# Reshaping a minibinder for a plant autophagy-related protein

The surface this binder covers is an exposed beta strand with helices on either side, where hydrophobic side chains lie among lysines and arginines. It belongs to an autophagy-related protein from flowering plants (Mesangiospermae).

Target sequence: MARSVFKHEHDLEKRRAEAARIREKYPDRIPVIVEKAERSDIPNIDKKKYLVPADLTVGQFVYVIRKRIKLSAEKAIFIFVDNVLPPTGAIMSTIYDEKKDEDGFLYVTYSGENTFG

The starting minibinder, 78 residues long: DEEDEEHLERLSPEERRRYRRMRRELRQWAREEGRPFREAERELRRANREGRMRGLFLVFEFDGDESDMQPVLAQFPQ

All structures and binding effects described here are computed predictions, not measurements. Each candidate is made from the parent, meaning the best design so far, and compared with it. Mutations carry forward only when a candidate becomes the new parent.

## Phe57Asp

What happens when an acid replaces a ring in the binder's first strand?

Result: Predicted binding is about the same, and the parent stays. Phe57 rests against the target's Leu56, Gln60 and Val64, whereas aspartate touches target Pro53 and sits near the like charge of Asp55. The contacts do not explain why this trade is tolerated.

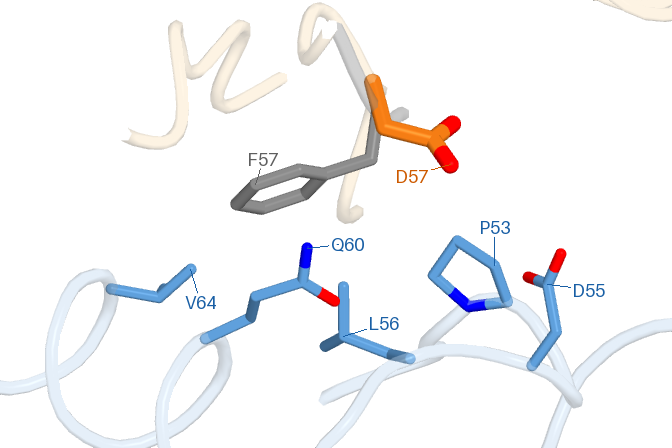
Phe57Asp, with the old side chain gray, the new one orange, and target Pro53, Asp55, Leu56, Gln60 and Val64 blue. Throughout, dashed lines are the polar contacts of just the one model drawn; some don't hold up in repeat predictions, and the text doesn't count them.

## Phe62Tyr + Phe76Tyr

Does it matter if two rings, in the first strand and the final loop, each gain a hydroxyl?

Result: This candidate is predicted to bind more tightly and becomes the parent. Tyr62 keeps the backbone pairing with target Lys49 and exchanges contact with Leu51 for a hydrogen bond to target Glu18. Tyr76 covers the target's Gly59, Gln60 and Tyr63 as before. The new bond is a plausible cause, though neither mutation is tested alone.

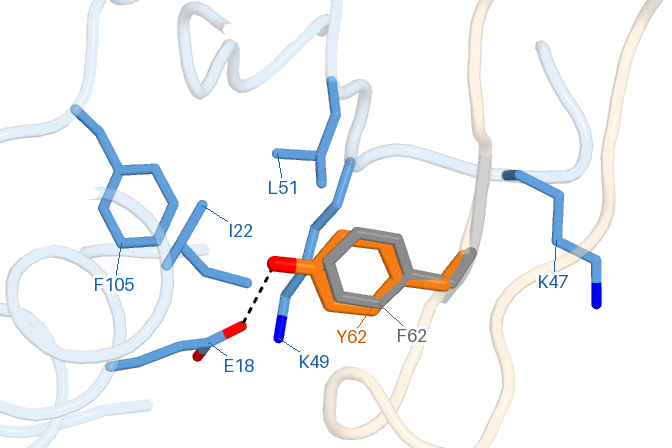
Phe62Tyr with target Glu18, Ile22, Lys49 and Leu51.

## Gln75Leu

How does leucine fare in place of glutamine in the second strand?

Result: The design is predicted to bind more weakly, so Gln75 stays. Both residues bond to target Tyr63 through the backbone, leaving no obvious explanation in the contacts. A polar side chain may simply suit this position better.

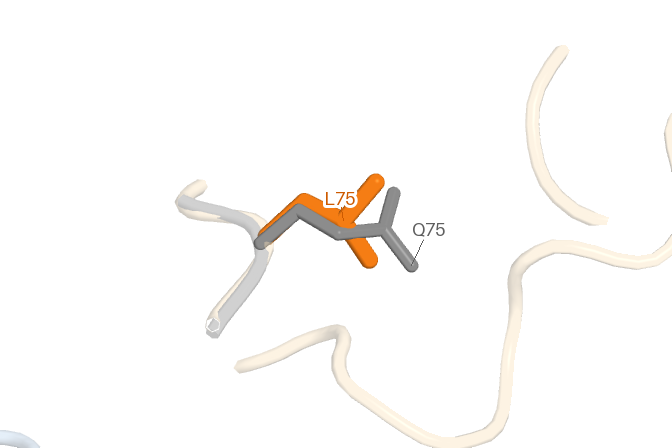
Gln75Leu, with no target residue close enough to be drawn.

## Tyr62Asn

Can a small polar residue stand in for the first strand's tyrosine?

Result: Predicted binding weakens, and Tyr62 is retained. Asparagine makes backbone hydrogen bonds with target Lys48 and Lys49 but loses the bond to Glu18. Binder Val59 also loses contact with target Val52 and Val64. Polarity alone seems a poor substitute for tyrosine's reach and bulk.

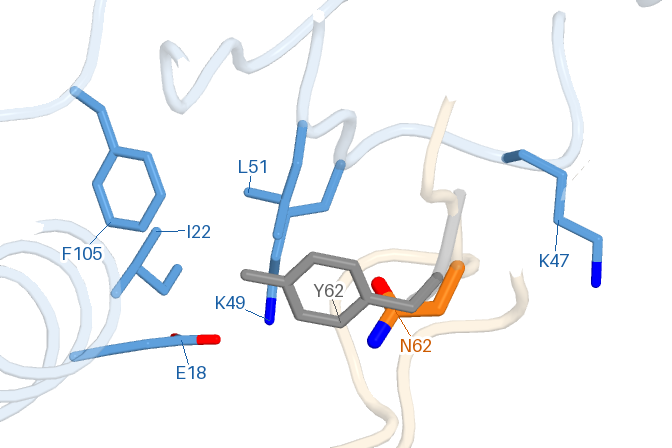
Tyr62Asn with target Glu18, Ile22, Lys49 and Leu51.

## Glu66Trp + Leu73Glu

What comes of putting tryptophan in a loop and an acid in the second strand?

Result: The pair is predicted to bind more weakly and is dropped. Trp66 lies against the target's Arg21, Ile22, Lys25 and Tyr26 but gives up Glu66's salt bridge to that arginine. Glu73 gains a backbone hydrogen bond to target Lys67, where leucine had no lasting contact. The lost bridge may outweigh these gains, but either mutation could be responsible.

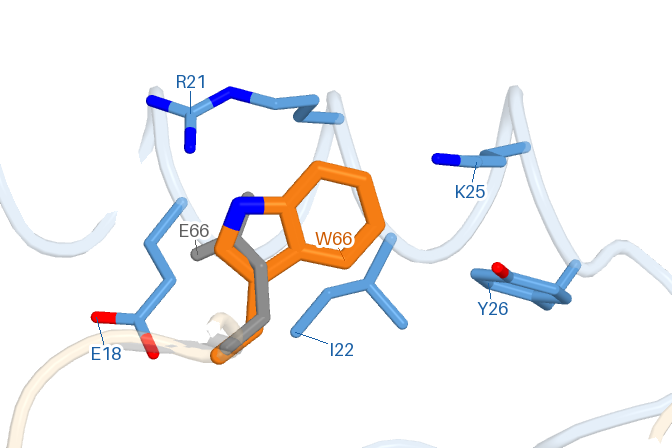
Glu66Trp with target Glu18, Arg21, Ile22, Lys25 and Tyr26.

## Phe57Glu + Glu66Trp

What if the same tryptophan comes with an acid in the first strand?

Result: This combination is predicted to bind far more weakly, and the parent stands. Glu57 keeps target Leu56 but loses Gln60 and Val64. Trp66 touches target Glu18 and Ile22, again without the salt bridge, and binder Met69 leaves target Leu51. Since aspartate is tolerated at position 57, losing that ring is unlikely to be the whole explanation.

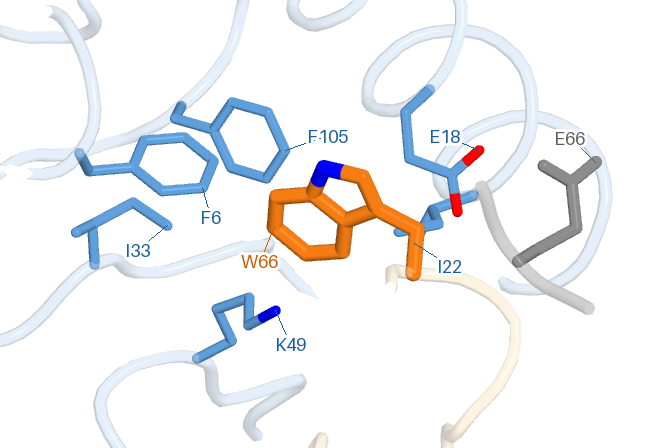
Glu66Trp with target Glu18, Ile22 and Lys49, the old binder overlaid on the new pose.

## Ala74Tyr

What does a much larger side chain do in the second strand?

Result: With tyrosine, the design is predicted to bind more tightly, making it the new parent. Alanine has no consistent contact, while Tyr74 lies against Tyr63, Val64 and Lys67 on a target helix. Although contacts also shift elsewhere, the ring probably helps by covering nonpolar surface that a methyl group cannot reach.

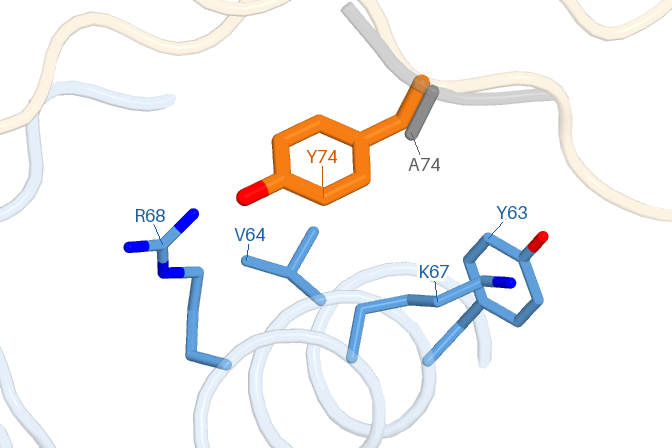
Ala74Tyr with target Tyr63, Val64, Lys67 and Arg68.

## Asp63Arg + Tyr74Glu

How does the binder respond to a reversed loop charge and an acid at position 74?

Result: Weaker binding is predicted, so neither is kept. Asp63 touches target Lys47 and hydrogen-bonds with Lys48 and Lys49; arginine loses those bonds and brings a like charge near Lys47. Glu74 trades ring packing for salt bridges to target Lys67 and Arg68. Repulsion, the missing ring or both could account for the decline.

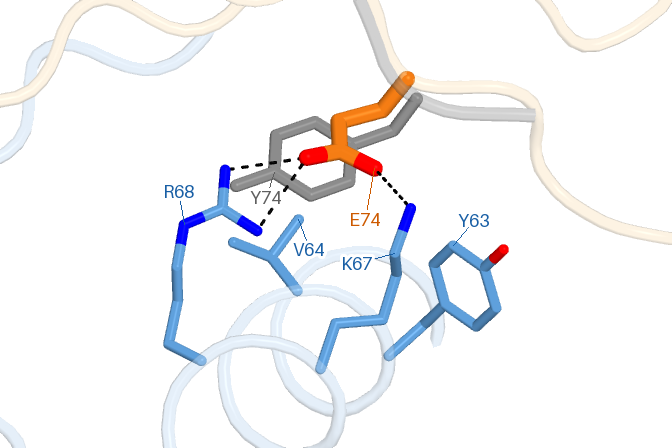
Tyr74Glu with target Tyr63, Val64, Lys67 and Arg68.

## Trp29Ala + Glu33Tyr

What if the second helix loses one ring and gains another a turn away?

Result: The candidate is predicted to bind more tightly and takes over as parent. Ala29 keeps tryptophan's contact with target Tyr26 but not Lys25. Tyr33 only grazes those two residues, giving up a salt bridge to Lys25. Binder Arg21 now leans on target Asp28, and binder Glu25 on target Arg29. The helix may settle better, but the mutated residues' own contacts do not explain the gain.

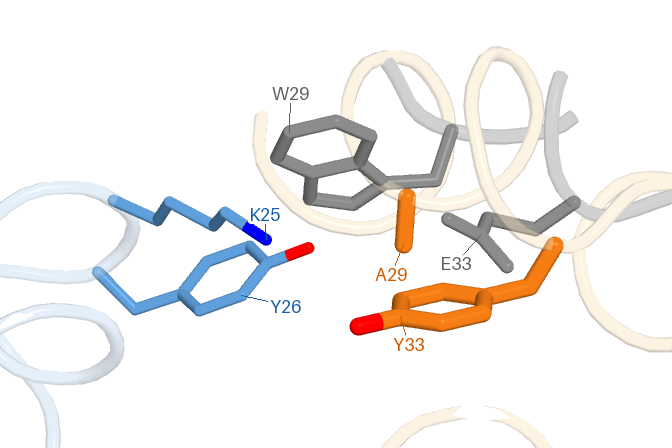
Trp29Ala + Glu33Tyr with target Lys25 and Tyr26.

## Tyr74Arg + Gln75Asp

Do neighbouring opposite charges suit the second strand?

Result: This version is predicted to bind more weakly and is set aside. Arg74 still touches target Tyr63 and Lys67 but loses Val64. Asp75 loses the backbone hydrogen bond to target Tyr63 and merely brushes it. Both mutations plausibly loosen the fit against this helix.

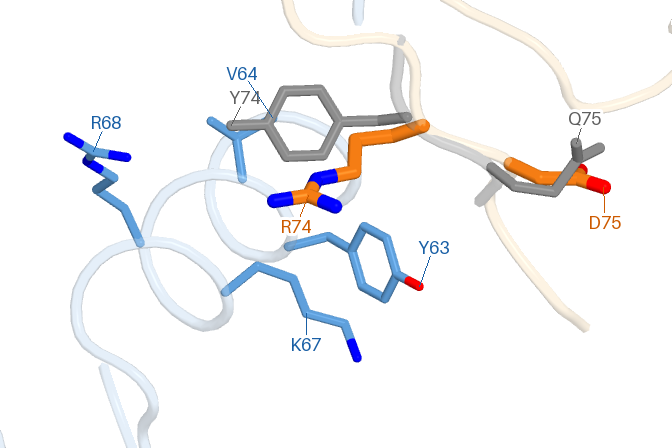
Tyr74Arg + Gln75Asp with target Tyr63, Val64, Lys67 and Arg68.

## Ala29Arg + Val59Met

What do longer side chains bring to the second helix and first strand?

Result: Predicted binding hardly changes, and neither does the parent. Val59 touches only target Tyr50, while methionine also reaches Val52, Pro53, Phe61 and Val64. Binder Arg29 bonds to the backbone of target Lys25 but approaches its positive charge, and binder Arg21 loses its bridge to target Asp28. Gains and losses may cancel.

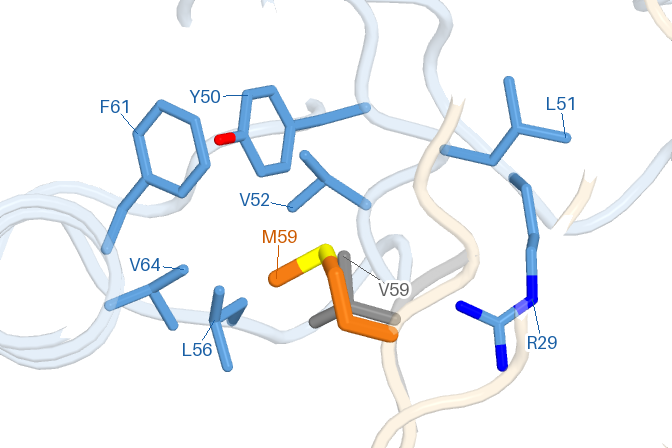
Val59Met with target Tyr50, Val52, Phe61 and Val64.

## Tyr74Phe

Does the hydroxyl at position 74 matter?

Result: The candidate is predicted to bind about as tightly, and Tyr74 stays. Phenylalanine covers the same target residues, Tyr63, Val64 and Lys67, and also touches Arg68. This suggests that the ring supplies the advantage over alanine.

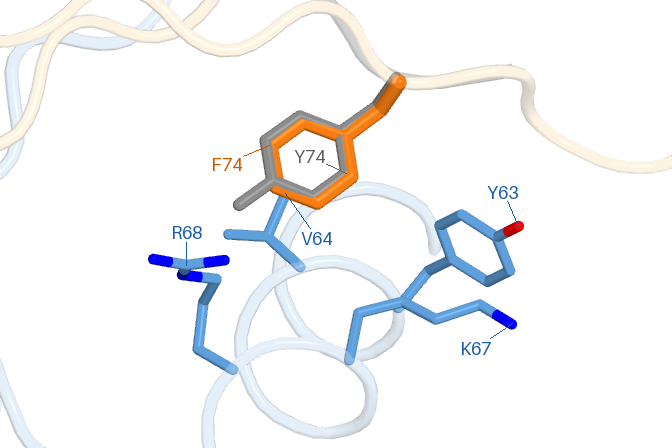
Tyr74Phe with target Tyr63, Val64, Lys67 and Arg68.

## Gln70Trp + Tyr76Gln

What follows from adding a ring to the second strand and removing one from the final loop?

Result: The prediction is essentially unchanged, so neither carries forward. Residue 70 only skims target Lys47 in either form. Gln76 loses target Gly59 but keeps Gln60 and Tyr63, suggesting that a ring is not essential there.

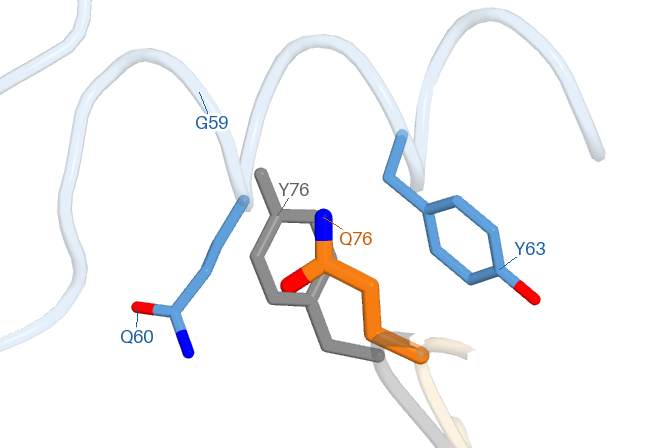
Tyr76Gln with target Gly59, Gln60 and Tyr63.

## Glu61Asp + Gln70Met

How does a shorter acid in the first strand fare alongside methionine in the second?

Result: Binding is predicted to be similar, and the parent remains. Asp61 preserves the contact with target Tyr50 and the salt bridge to Arg68, adding one to Lys47. Binder Asp63 loses its bridge to target Lys48, and Met70 finds no stable partner. Either acid appears to suit this basic patch.

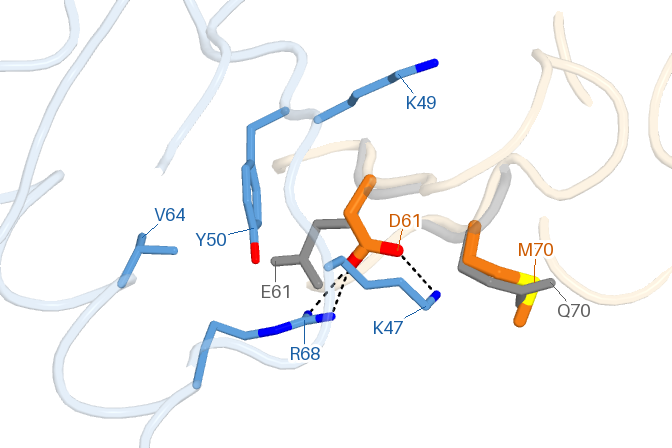
Glu61Asp + Gln70Met with target Lys47, Tyr50 and Arg68.

## Leu58Ala + Gln70Phe

What happens when the first strand loses bulk and the second gains it?

Result: Predicted binding stays level, and neither mutation is adopted. Ala58 loses leucine's packing against target Arg29 but keeps the backbone hydrogen bond, which may be the more important interaction. Phe70, like glutamine, hardly reaches target Lys47.

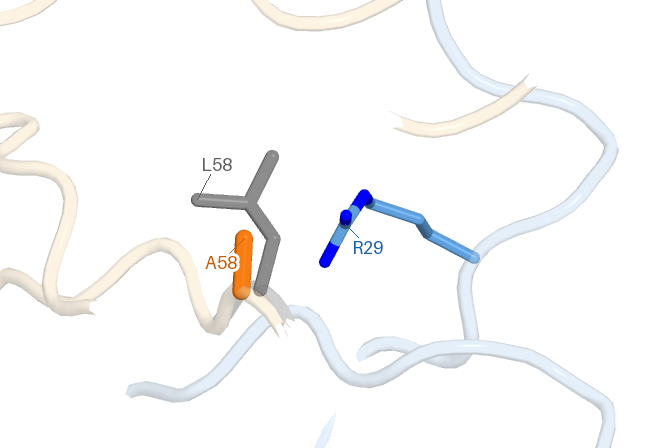
Leu58Ala with target Arg29.

## Phe60Asp + Tyr62Phe

What is the effect of changing two aromatic residues in the first strand?

Result: The design is predicted to bind more weakly, so both parent residues stay. The backbone pairing survives, but Asp60 loses the ring's contacts with target Tyr26 and Arg29. Phe62 gains target Leu51 while losing Ile22 and the hydrogen bond to Glu18. Side chains seem to matter beyond the pairing, though their separate costs are unknown.

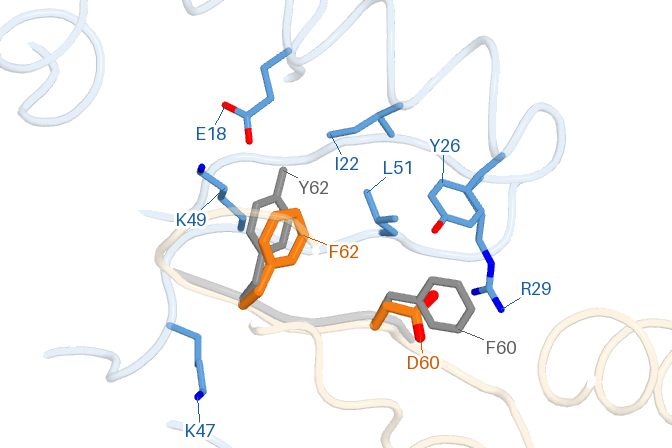
Phe60Asp + Tyr62Phe with target Glu18, Ile22, Tyr26, Arg29 and Leu51.

## Gln28Tyr + Gln75Val

How do less polar replacements for glutamines in the second helix and second strand perform?

Result: Far weaker binding is predicted, and the pair is dropped. Gln28 bonds to the backbone of target Lys25 and rests on Tyr26, whereas Tyr28 makes no lasting contact. Binder Arg21 also loses its bridge to target Asp28. Val75 keeps the backbone bond to target Tyr63, but so does the unfavorable leucine, so both mutations may contribute.

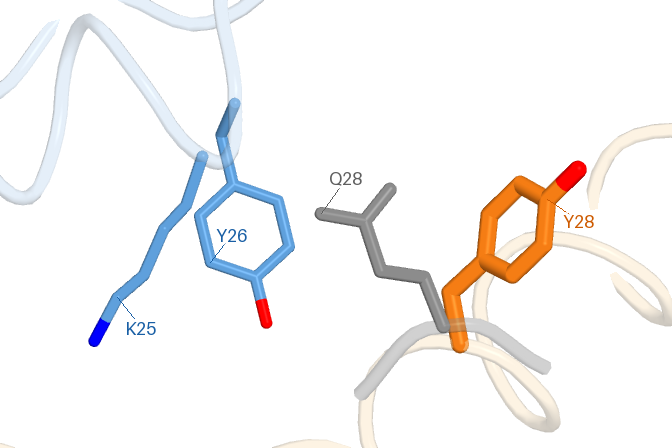
Gln28Tyr with target Lys25 and Tyr26.

## Ala29Lys + Leu58Asp

What do a base in the second helix and an acid in the first strand change?

Result: This candidate is predicted to bind much like the parent, which stays. Lys29 adds a hydrogen bond to the backbone of target Lys25, and Asp58 replaces packing against target Arg29 with a salt bridge. Binder Arg21 switches from target Asp28 to Asp55. Exposed polar contacts compete with water, which may limit their value here.

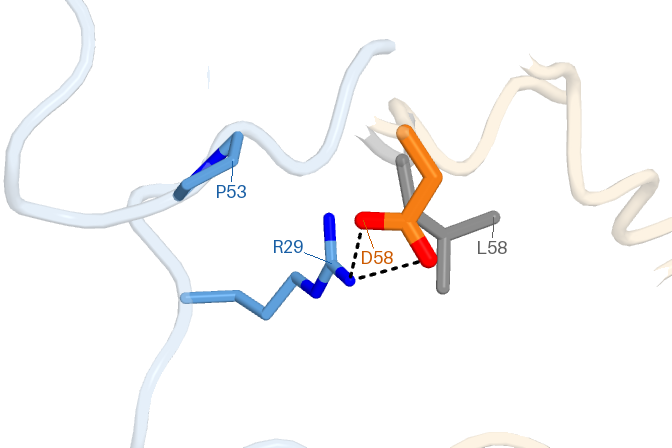
Leu58Asp with target Arg29 and Pro53.

## Glu25Asp + Gln70Glu

Does shortening a helix acid and adding an acid to the second strand make a difference?

Result: No clear change in binding is predicted, and the parent is kept. Asp25 retains the salt bridge to target Arg29 and adds contact with Tyr26, while Glu70 bridges to target Lys47. Binder Phe60 loses contact with target Arg29, possibly offsetting these additions.

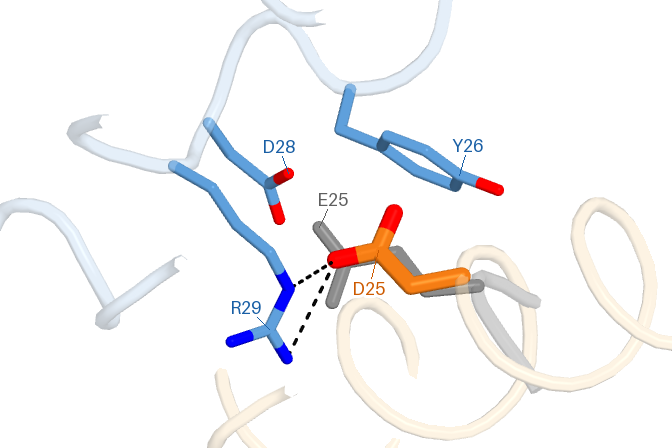
Glu25Asp with target Tyr26, Asp28 and Arg29.

## Trp29Ala + Glu33Tyr + Phe62Tyr + Ala74Tyr + Phe76Tyr

The best design overall carries these five mutations and is predicted to bind far more tightly than the start, with a confidently modelled interface.

Final sequence: DEEDEEHLERLSPEERRRYRRMRRELRQAAREYGRPFREAERELRRANREGRMRGLFLVFEYDGDESDMQPVLYQYPQ

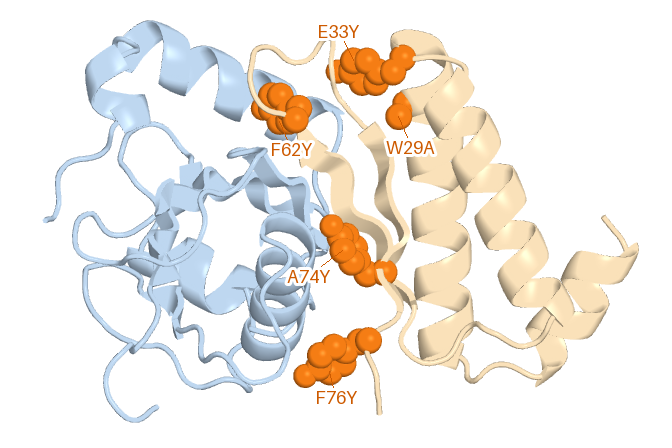
The whole final complex, with the target pale blue, the binder pale orange, and side chains that differ from the start as orange spheres.

## What this target wants from a binder

The predictions favor a binder strand whose backbone pairs with target Lys49 and Leu51. On it, Phe60 covers target Tyr26, Arg29 and Leu51, and Tyr62 reaches target Glu18 and Ile22. The clearest single gain is an aromatic ring at binder position 74, where tyrosine and phenylalanine serve about equally against target Tyr63, Val64 and Lys67.

Around this core, the favored design sets acids at positions 25, 61, 63 and 66 against target Arg29, Arg68, Lys48 and Arg21, respectively. It also keeps glutamines at 28 and 75 and combines Ala29 with Tyr33. Binder positions 58, 70 and 76 look more forgiving, and extra contacts do not reliably tighten predicted binding.

The predictions argue against asparagine at binder position 62 and leucine at 75. With less certainty, because these mutations come in pairs, they also disfavor charges in place of the rings at 60 and 74, arginine at 63, tryptophan at 66 (especially with glutamate at 57) and tyrosine at 28.